# Reading an antibody interface with a thioesterase, swap by swap

The target is a thioesterase, with this sequence: MKNWPLETEIPINWGDMDAFNHVNNIIFLRWCETARIELFRKIWGDVAINMVEILNKDGVGPILANFNINYKNPVSYPNSILIKTRVSKIGNSSFGVEHILYIKKKQPIIAAEASSIIVMVNYKSGDKFILDDQNKNMLYEFS

The starting binder is an antibody Fv: VH: QITLKESGPTLVKPTQTLTLTCTFSGFSVSEPYALISWIRQPPGKALEWLALIRAQGLTFNNPSLKSRLTVTKDTSKNQVVLTMTNMDPVDTATYYCARANPLDPEEYWGQGTLVTVSS VL: DIQMTQSPSSLSTSVGDRVTITCRASQGIVDELAWYQQKPGKAPKLLIYEATNLASGVASRFSGSGSGTDFTFTISSLQPEDVATYFCQQLVSYPLTFGQGTKLEIK

The predicted pose of the binder on its target:
């Protein structure tokens, strides 16, 4: 049975609101990106988030292959977003990442639910990278 | 046939530290998928989740019990250990360990051990 | 903490009757809800996971429905062996809280 081992808090910026007095839907993707990068840092350290570091090592890093989001409730300043993040499925060279985004209130409200697919590639060769047991074990730790 | 068994003292005095051990058969605590939880139930009352330890050692504790809880693994003995400090009579309960897998709907529970906290 | 409120707290009904137990979360939990059966003196047994899926070896008379904040557990035709206390649990946020339980008895 799954549970949600990673939580990220992001303050809402007044300037991210659009003409409809809600945070623009595009900003939600940025929030999910922030949470996803925190996950990568916990699994692989800072090398996973910097192309210079990736290329200086073995060239292996993630690519976002697919992203889906369902908007549940509008978000407005002032508030914070709490993002629950987990690894959902693990393939040979890919894995899924899921998010639940909450508006941080006394009684939190779901703002959105998201899912994505990450593919591991060698940036030097362009080939997909087959996940080894160590990488899979760390992905399972956040499943 | 995975089995779990809780062991430890059945009587503890107030302020003492409780140490409970969950011993596994048919399963290794080193398995990469394991989620091991501790849950308690006061007599006639609801279940209360206490803590969880994941396969690589990531732990989560019930914040209502704050620093009173510690969960550790002993891979050489195939055990997970719960330590709970400053016991109080309100902590009297049956204590369970449970094993789950984030990829598999099956759950395994120990039979539970009653811990009574009194003078 | 996410509060899980079950209703009713106890229920007495006849063999063959349809039983409905509800569980309400204090915030949205998507489908991250489990239902457990606990017989006296025994550990809980998982019946339903992810709100709607039957656990392995669980009789088809048990079912779950709902998402978000409102969830329902149903026994389509009550059997004598179903006398137990039933609990829901949310699995989104630590602590992974349980409902207070529903004691089911046969008249």
């Amino acid at each position: 049975m799954k549970n949600w081992p990673l939580e990220t808090e992001i303050p809402i910026n007044w300037g991210d609101m659009d003409a409809f007095n809600h945070v623009n839907n595009i900003i939600f993707l940025r929030w999910c990106e922030t949470a996803r990068i925190e996950l990568f840092r916990k699994i692989w350290g800072d090398v996973a988030i910097n192309m210079v570091e990736i290329l200086n090592k073995d060239g292996v890093g993630p690519i976002l292959a697919n992203f889906n989001i369902n908007y549940k409730n509008p978000v407005s300043y002032p508030n914070s977003i709490l993002i629950k993040t987990r690894v959902s499925k693990i393939g040979n060279s890919s894995f899924g990442v899921e998010h639940i985004l909450y508006i941080k209130k006394k009684q939190p409200i779901i703002a959105a639910e998201a899912s994505s697919i990450i593919v591991m590639v060698n940036y030097k060769s362009g080939d997909k990278f087959i996940l080894d047991d160590q990488n899979k074990n760390m992905l399972y730790e956040f499943s | 046939q995975i089995t779990l068994k809780e062991s430890g003292p059945t009587l503890v005095k107030p302020t003492q530290t409780l140490t409970l051990t969950c011993t596994f058969s048919g399963f290794s605590v080193s398995e990469p998928y394991a989620l091991i939880s501790w849950i308690r139930q006061p007599p006639g009352k609801a279940l209360e989740w206490l803590a969880l330890i994941r396969a690589q050692g990531l732990t989560f504790n019930n914040p209502s019990l704050k620093s009173r809880l510690t969960v550790t693994k002993d891979t050489s003995k195939n055990q997970v250990v719960l330590t709970m400090t400053n016991m109080d009579p309100v902590d009297t309960a049956t204590y369970y360990c449970a094993r789950a897998n984030p990829l598999d709907p099956e759950e395994y529970w120990g039979q539970g051990t009653l811990v009574t906290v009194s003078s | 903490d996410i509060q899980m409120t079950q209703s009713p707290s106890s229920l007495s009904t006849s063999v063959g009757d349809r039983v409905t137990i509800t569980c309400r979360a204090s915030q949205g939990i998507v489908d991250e809800l489990a239902w457990y059966q606990q017989k006296p003196g025994k550990a809980p047994k998982l019946l339903i996971y992810e709100a709607t899926n039957l656990a392995s070896g669980v009789a088809s008379r048990f079912s779950g429905s709902g998402s978000g904040t409102d969830f329902t557990f149903t026994i389509s035709s009550l059997q004598p062996e179903d006398v137990a206390t039933y609990f829901c649990q949310q699995l989104v946020s630590y602590p992974l809280t349980f409902g207070q339980g529903t004691k089911l008895e046969i008249k």

All structures and binding effects here are computed, and only experiments could confirm them. Binder residues carry H: for the heavy chain or L: for the light chain, and target residues have no prefix. Numbering runs sequentially along each chain rather than by an antibody scheme.

The site has three parts. The target's C-terminal helix and tail, N137 to S143, face the heavy-chain loops, with E141 hydrogen-bonded to the backbone of CDR-H2. A strand surface bearing K84, I100, Y102 and E113 faces CDR-L1 and CDR-L3. The N-terminal segment, M1 to P5, meets both chains.

Each design adds one or more swaps to the parent, meaning the best design so far, and is compared with it.

## 1. H:R54H/H:E107Q

The H:R54H/H:E107Q variant is predicted to lose much of its affinity for the target. In the parent, H:R54 in CDR-H2 hydrogen-bonds to N3 and to the backbone of E141 and S143, linking the two ends of the target. H:E107 in CDR-H3 only grazes M1.

The variant has no reliable bound structure. Histidine, shorter and usually neutral, probably cannot replace the arginine, though the paired swaps leave the cause open. The parent stays.

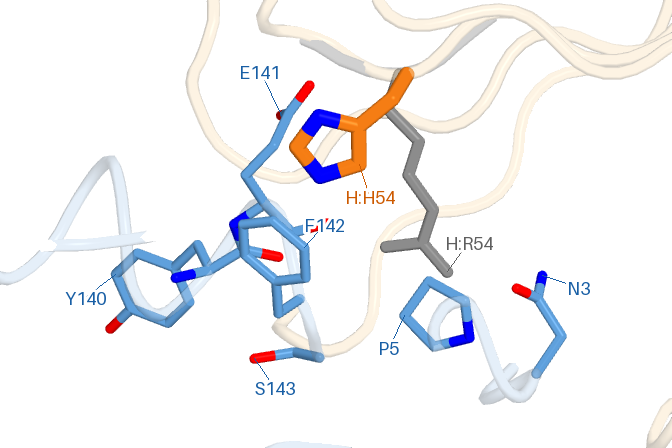
H:R54H is overlaid on the parent's pose near N3, E141 and S143, with the old side chain gray, the new one orange and target residues blue. Each close-up shows one of several predicted models, with close polar atoms joined by dashes; the discussion ignores those that don't recur across predictions.

## 2. L:I29D

Carrying L:I29D, the modelled complex appears far less stable than the parent. L:I29 in CDR-L1 has only marginal contact with Y102 and I110, and the variant cannot be placed with confidence, so direct contacts explain little. The isoleucine may support the loop from within, where a charged aspartate would be costly to bury. The swap is discarded.

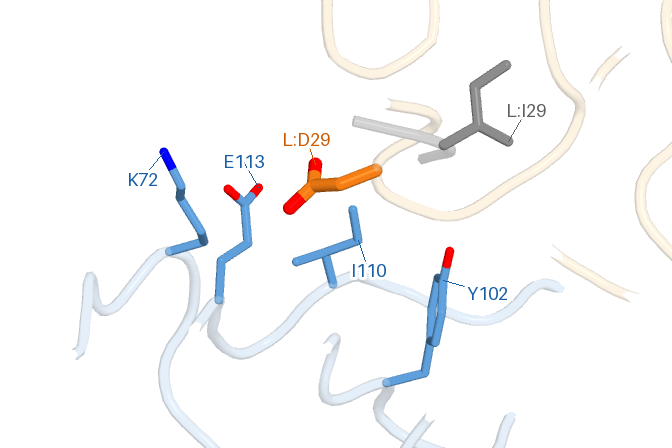
L:I29D is overlaid on the parent's pose, with target residues Y102, I110 and E113.

## 3. H:P102W

The H:P102W variant is one to drop, with far worse predicted binding. The parent's proline, in CDR-H3, rests against S143 at the end of the target chain. With tryptophan, no convincing binding mode emerges. Its large ring system is plausibly too much for this space.

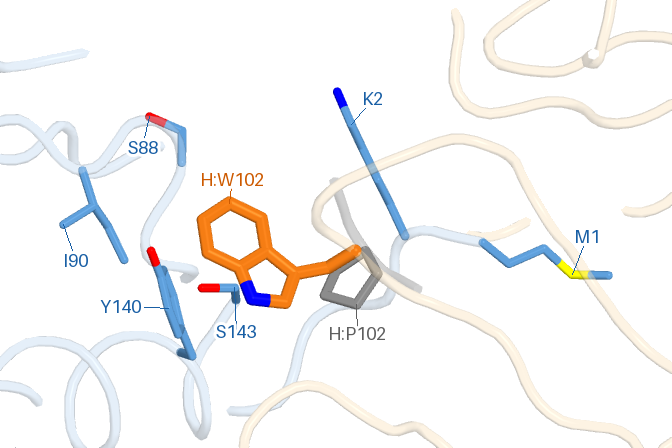
H:P102W is shown with target residues M1, K2, Y140 and S143.

## 4. H:L35I

For H:L35I, predicted affinity improves over the parent. This CDR-H1 position hardly meets the target: leucine brushes N3, and isoleucine brushes M1 and N3. The clearer changes lie elsewhere. L:E32 trades its salt bridge with K2 for one with R86, and H:R54 adds a hydrogen bond to the Y140 backbone.

Isoleucine branches closer to the backbone than leucine, so it may act indirectly by adjusting how the loops sit. This design becomes the parent.

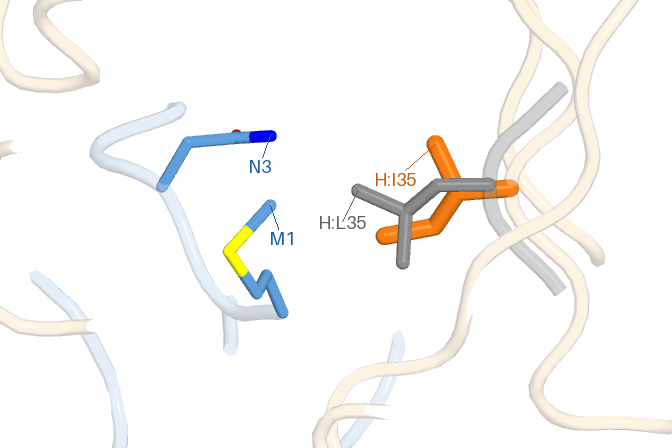
H:L35I is shown with target residues M1 and N3.

## 5. L:V92Y

The L:V92Y variant is expected to lose a great deal of affinity. Valine at this CDR-L3 position nestles among W4, K84, I100 and Y102. Tyrosine keeps K84 and Y102, reaches P108 and bonds to K84 through its backbone, but gives up W4 and I100. Across the interface, H:N101 loses its backbone hydrogen bond with M1.

The likely reading is that a compact side chain fits this largely nonpolar patch, while a long aromatic one shifts the binder. Valine is retained.

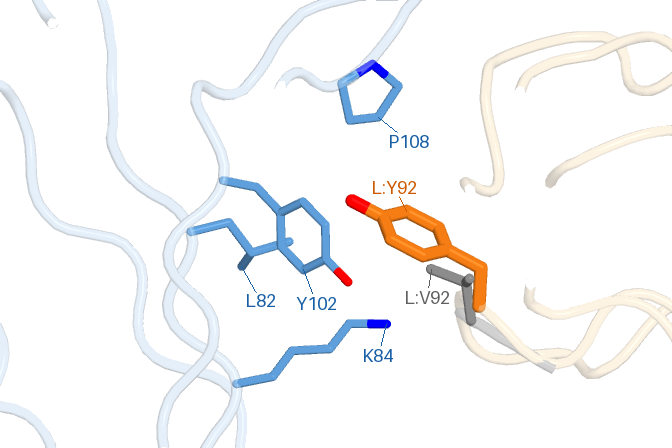
L:V92Y is shown near K84, Y102 and P108, with the parent overlaid on the new pose.

## 6. H:Y33K/H:R54K

With H:Y33K/H:R54K, the computed complex appears about as stable as the parent. In CDR-H1, H:K33 lies against Y140 as the tyrosine does. H:K54 preserves the hydrogen bonds to N3 and the backbone of E141 and S143, though not the one to Y140.

Lysine is long and positive like arginine, which probably suits the backbone oxygens and acidic E141 here. With no clear gain, the parent stays.

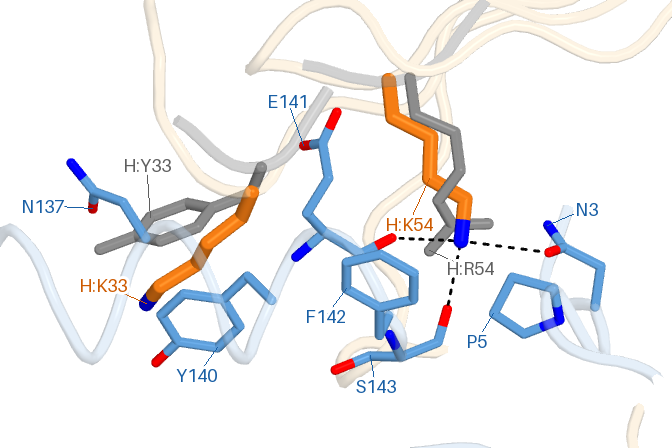
H:Y33K and H:R54K are shown with target residues N3, Y140, E141 and S143.

## 7. H:N101Q

The H:N101Q variant brings no real gain or loss in predicted binding. H:N101 in CDR-H3 pairs backbone to backbone with M1, whereas glutamine makes no lasting contact with the target. Nearby, H:L103 picks up I90 and S143, which may offset that loss. The swap is not carried forward.

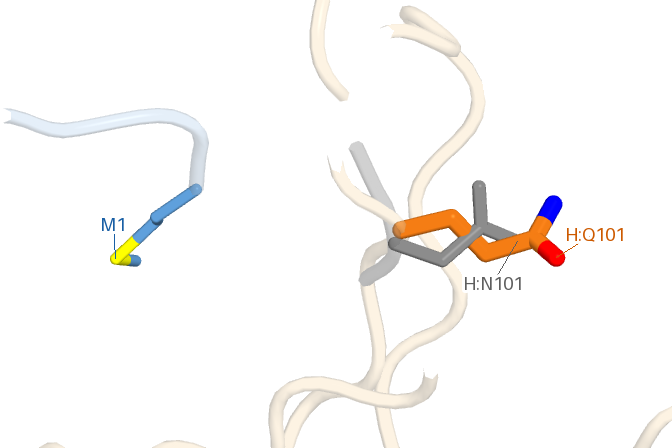
H:N101Q is shown with target residue M1.

## 8. H:P102V

For H:P102V, computed affinity rises above that of the parent. In the current parent, proline contacts K2 and S143, while valine contacts Y140 and S143. L:Y94 also gains contact with W4, although H:R54 loses its bond to the Y140 backbone.

A small branched hydrocarbon seems able to reach the aromatic Y140 without the crowding suspected for tryptophan. Removing proline may also relax the loop. This design becomes the parent.

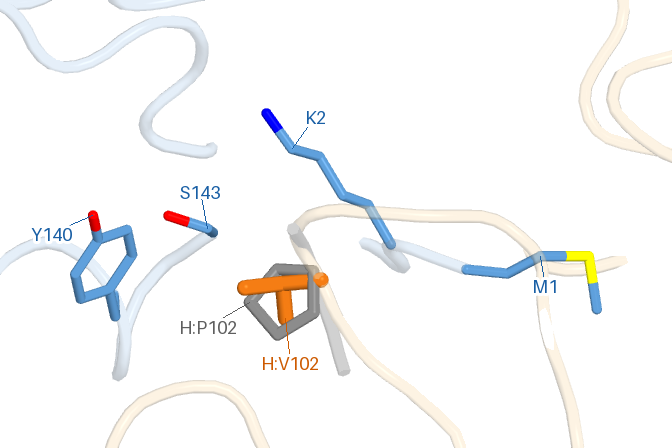
H:P102V is shown among target residues M1, K2, Y140 and S143.

## 9. H:V102E

The H:V102E variant is predicted to lose affinity sharply. Valine sits against Y140 and S143, but glutamate yields no trustworthy complex. Although the positive K2 is close, a carboxylate here may shed water without finding a good partner, or be repelled by E141 and the target's C-terminus. Valine stays.

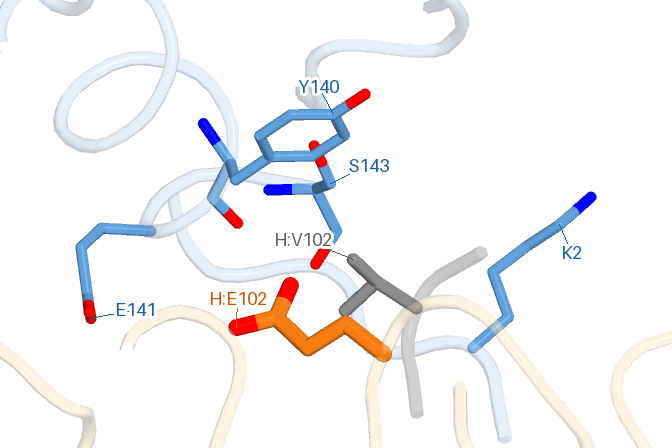
H:V102E is shown with target residues K2, Y140, E141 and S143.

## 10. H:R54G

Carrying H:R54G, the modelled complex looks much less stable than the parent. Glycine removes the side chain that joins N3 to the backbone of E141 and S143 and leans on P5, and the binder's placement becomes uncertain. This single swap isolates the importance of H:R54. Loss of that bridge is the likely cause, perhaps compounded by a more flexible CDR-H2. The parent stands.

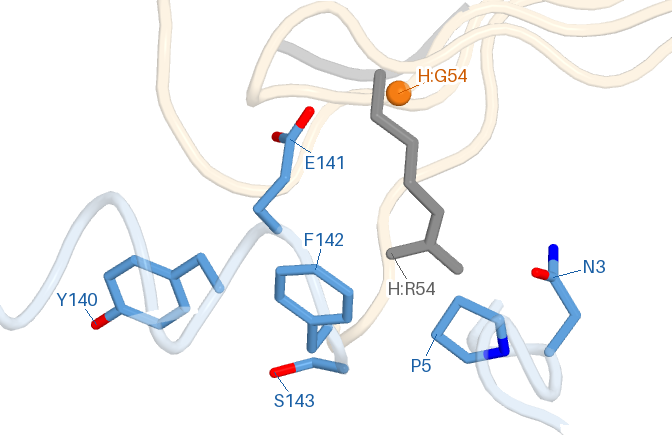
H:R54G is overlaid on the parent's pose near N3, P5, E141 and S143.

## 11. H:R54G/L:V92I

The H:R54G/L:V92I variant is dropped, as it is expected to bind far worse. Without a dependable structure, we cannot tell whether L:I92 keeps valine's contacts with W4, K84, I100 and Y102. H:R54G alone already causes a large predicted decline, so we learn only that the light-chain isoleucine does not rescue it.

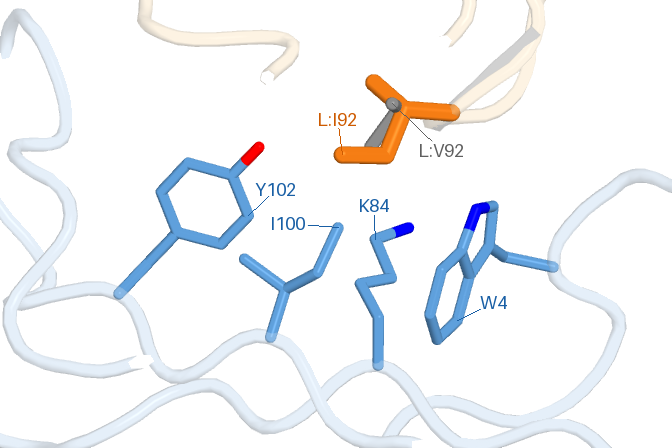
L:V92I is overlaid on the parent's pose among W4, K84, I100 and Y102.

## 12. H:A55Y/L:G28Y

For H:A55Y/L:G28Y, predicted affinity declines from the parent. Both positions keep their backbone hydrogen bonds, H:Y55 in CDR-H2 to E141 and L:Y28 in CDR-L1 to Y102. H:Y55 also reaches N137, while L:Y28 lies against I110 and hydrogen-bonds to E113.

Meanwhile, H:P32 and H:Q56 lose N137 as H:Y33 engages it, and H:R54 loses P5. The added rings may disturb the existing fit, but neither swap can be singled out. New contacts do not guarantee a better design, and the parent stays.

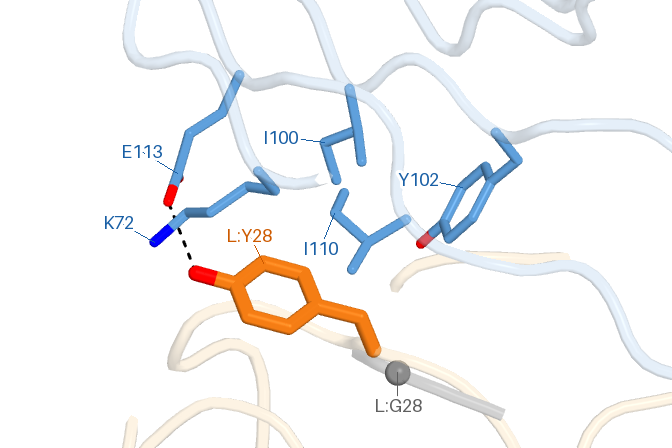
L:G28Y is shown with target residues Y102, I110 and E113.

## 13. H:Y33G/H:F60H

The H:Y33G/H:F60H variant is predicted to gain affinity. Glycine gives up most of the contact that H:Y33 makes with Y140, but neighbouring H:P32 now meets that residue. In CDR-H2, H:H60 keeps phenylalanine's contact with P5 and adds a hydrogen bond to its backbone.

Histidine offers both a flat ring and polar nitrogens, a plausible match for a loop with an available backbone oxygen. Neither swap is tested alone, so the credit belongs to the pair. Both pass into the new parent.

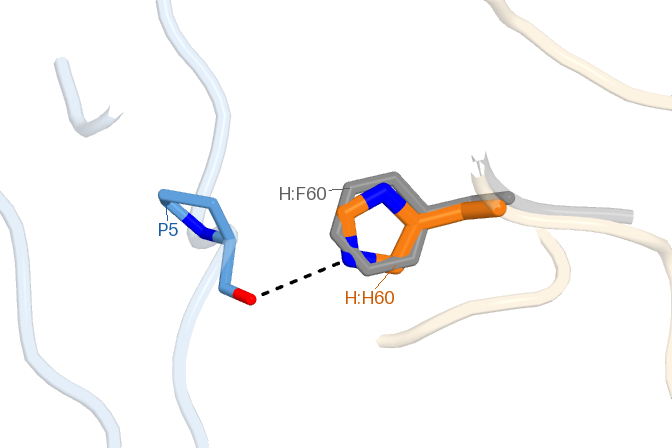
H:F60H is shown with target residue P5.

## 14. H:R54T/L:V30I

With H:R54T/L:V30I, the computed complex appears far less stable than the parent. In the parent, H:R54 spans the target's two ends and L:V30 in CDR-L1 rests on I100 and E113. The variant has no well-defined placement. Threonine can form hydrogen bonds but lacks arginine's reach and charge, making it the likelier cause, though L:V30I may contribute. Neither swap is kept.

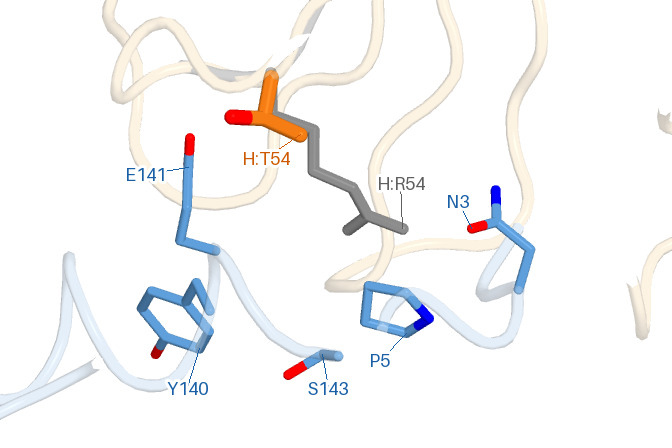
H:R54T is overlaid on the parent's pose near N3, P5, E141 and S143.

## 15. H:E107A

The H:E107A variant is roughly neutral for predicted binding. Glutamate only skims M1, and alanine has no persistent target contact. Elsewhere, H:D104 gains a backbone hydrogen bond with M1, while L:A34 loses contact with M1 and L:S93 loses its bond to K84. The acidic side chain seems dispensable, but removing it offers no advantage, so the parent stays.

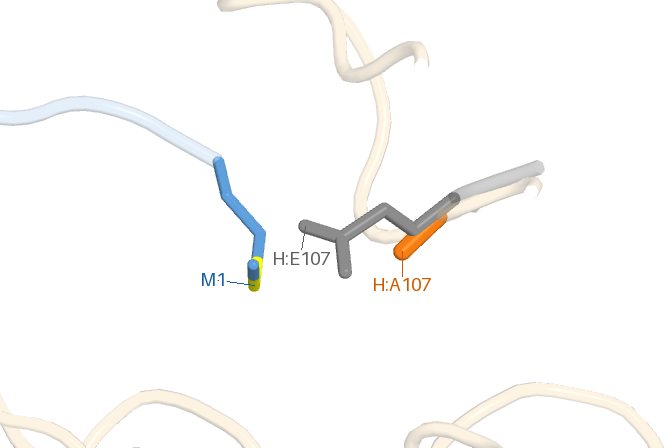
H:E107A is shown with target residue M1.

## 16. H:V102T/H:L103S

For H:V102T/H:L103S, computed affinity shows little departure from the parent. Threonine, similar in shape to valine, keeps K2 and S143 and bonds to K2 through its backbone, but loses Y140. Serine also surrenders most of leucine's contact with Y140, while H:D104 gains a backbone bond with M1. New polar contacts may balance the lost packing in CDR-H3. The pair is not adopted.

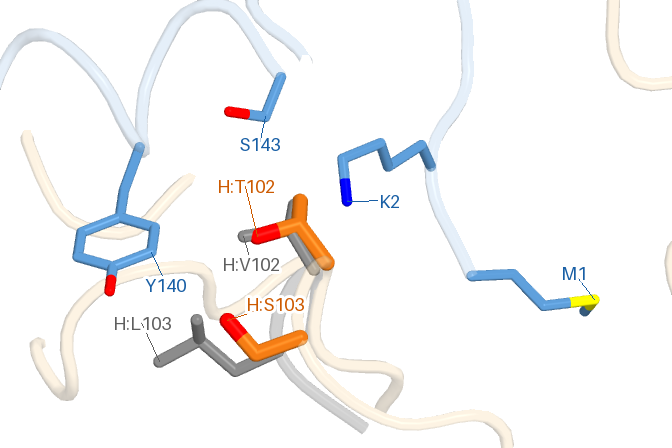
H:V102T and H:L103S are shown with target residues M1, K2, Y140 and S143.

## What this target wants from a binder

The best overall is design 13, which carries H:Y33G/H:L35I/H:F60H/H:P102V. It is predicted to bind far better than the start, and its interface is modelled with confidence.

Its sequence is: VH: QITLKESGPTLVKPTQTLTLTCTFSGFSVSEPGAIISWIRQPPGKALEWLALIRAQGLTHNNPSLKSRLTVTKDTSKNQVVLTMTNMDPVDTATYYCARANVLDPEEYWGQGTLVTVSS VL: DIQMTQSPSSLSTSVGDRVTITCRASQGIVDELAWYQQKPGKAPKLLIYEATNLASGVASRFSGSGSGTDFTFTISSLQPEDVATYFCQQLVSYPLTFGQGTKLEIK

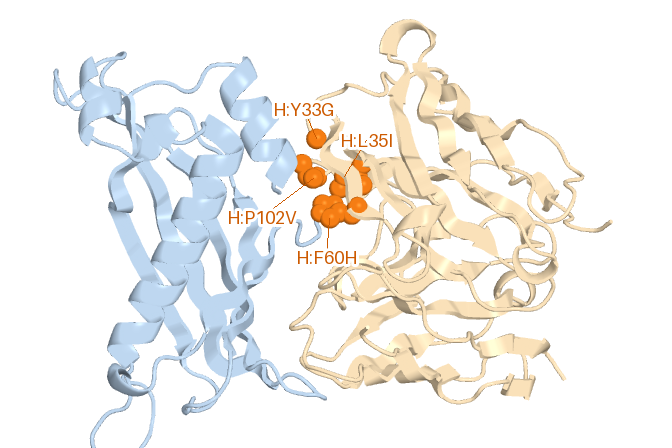
The whole final complex is shown with the target pale blue, the binder pale orange and the side chains that differ from the start as orange spheres.

The predictions favor a binder that engages both ends of the target together. The clearest preference is for a long, positive hydrogen-bond donor at H:54, either arginine or, judging from one paired swap, lysine. Beside it, the backbone of H:55 to H:58 holds E141.

At H:102, facing K2, Y140 and S143, the predictions favor compact valine, and threonine is tolerated alongside H:L103S. They also favor isoleucine at H:35, and histidine at H:60 together with glycine at H:33. In the light chain, valine at L:92 suits the patch around W4 and I100, and isoleucine is worth keeping at L:29 despite its slight contact. H:101 and H:107 appear more forgiving.

The changes to avoid, on these predictions, are short or neutral side chains at H:54, great bulk or negative charge at H:102, tyrosine at L:92, aspartate at L:29, and tyrosines added together at H:55 and L:28.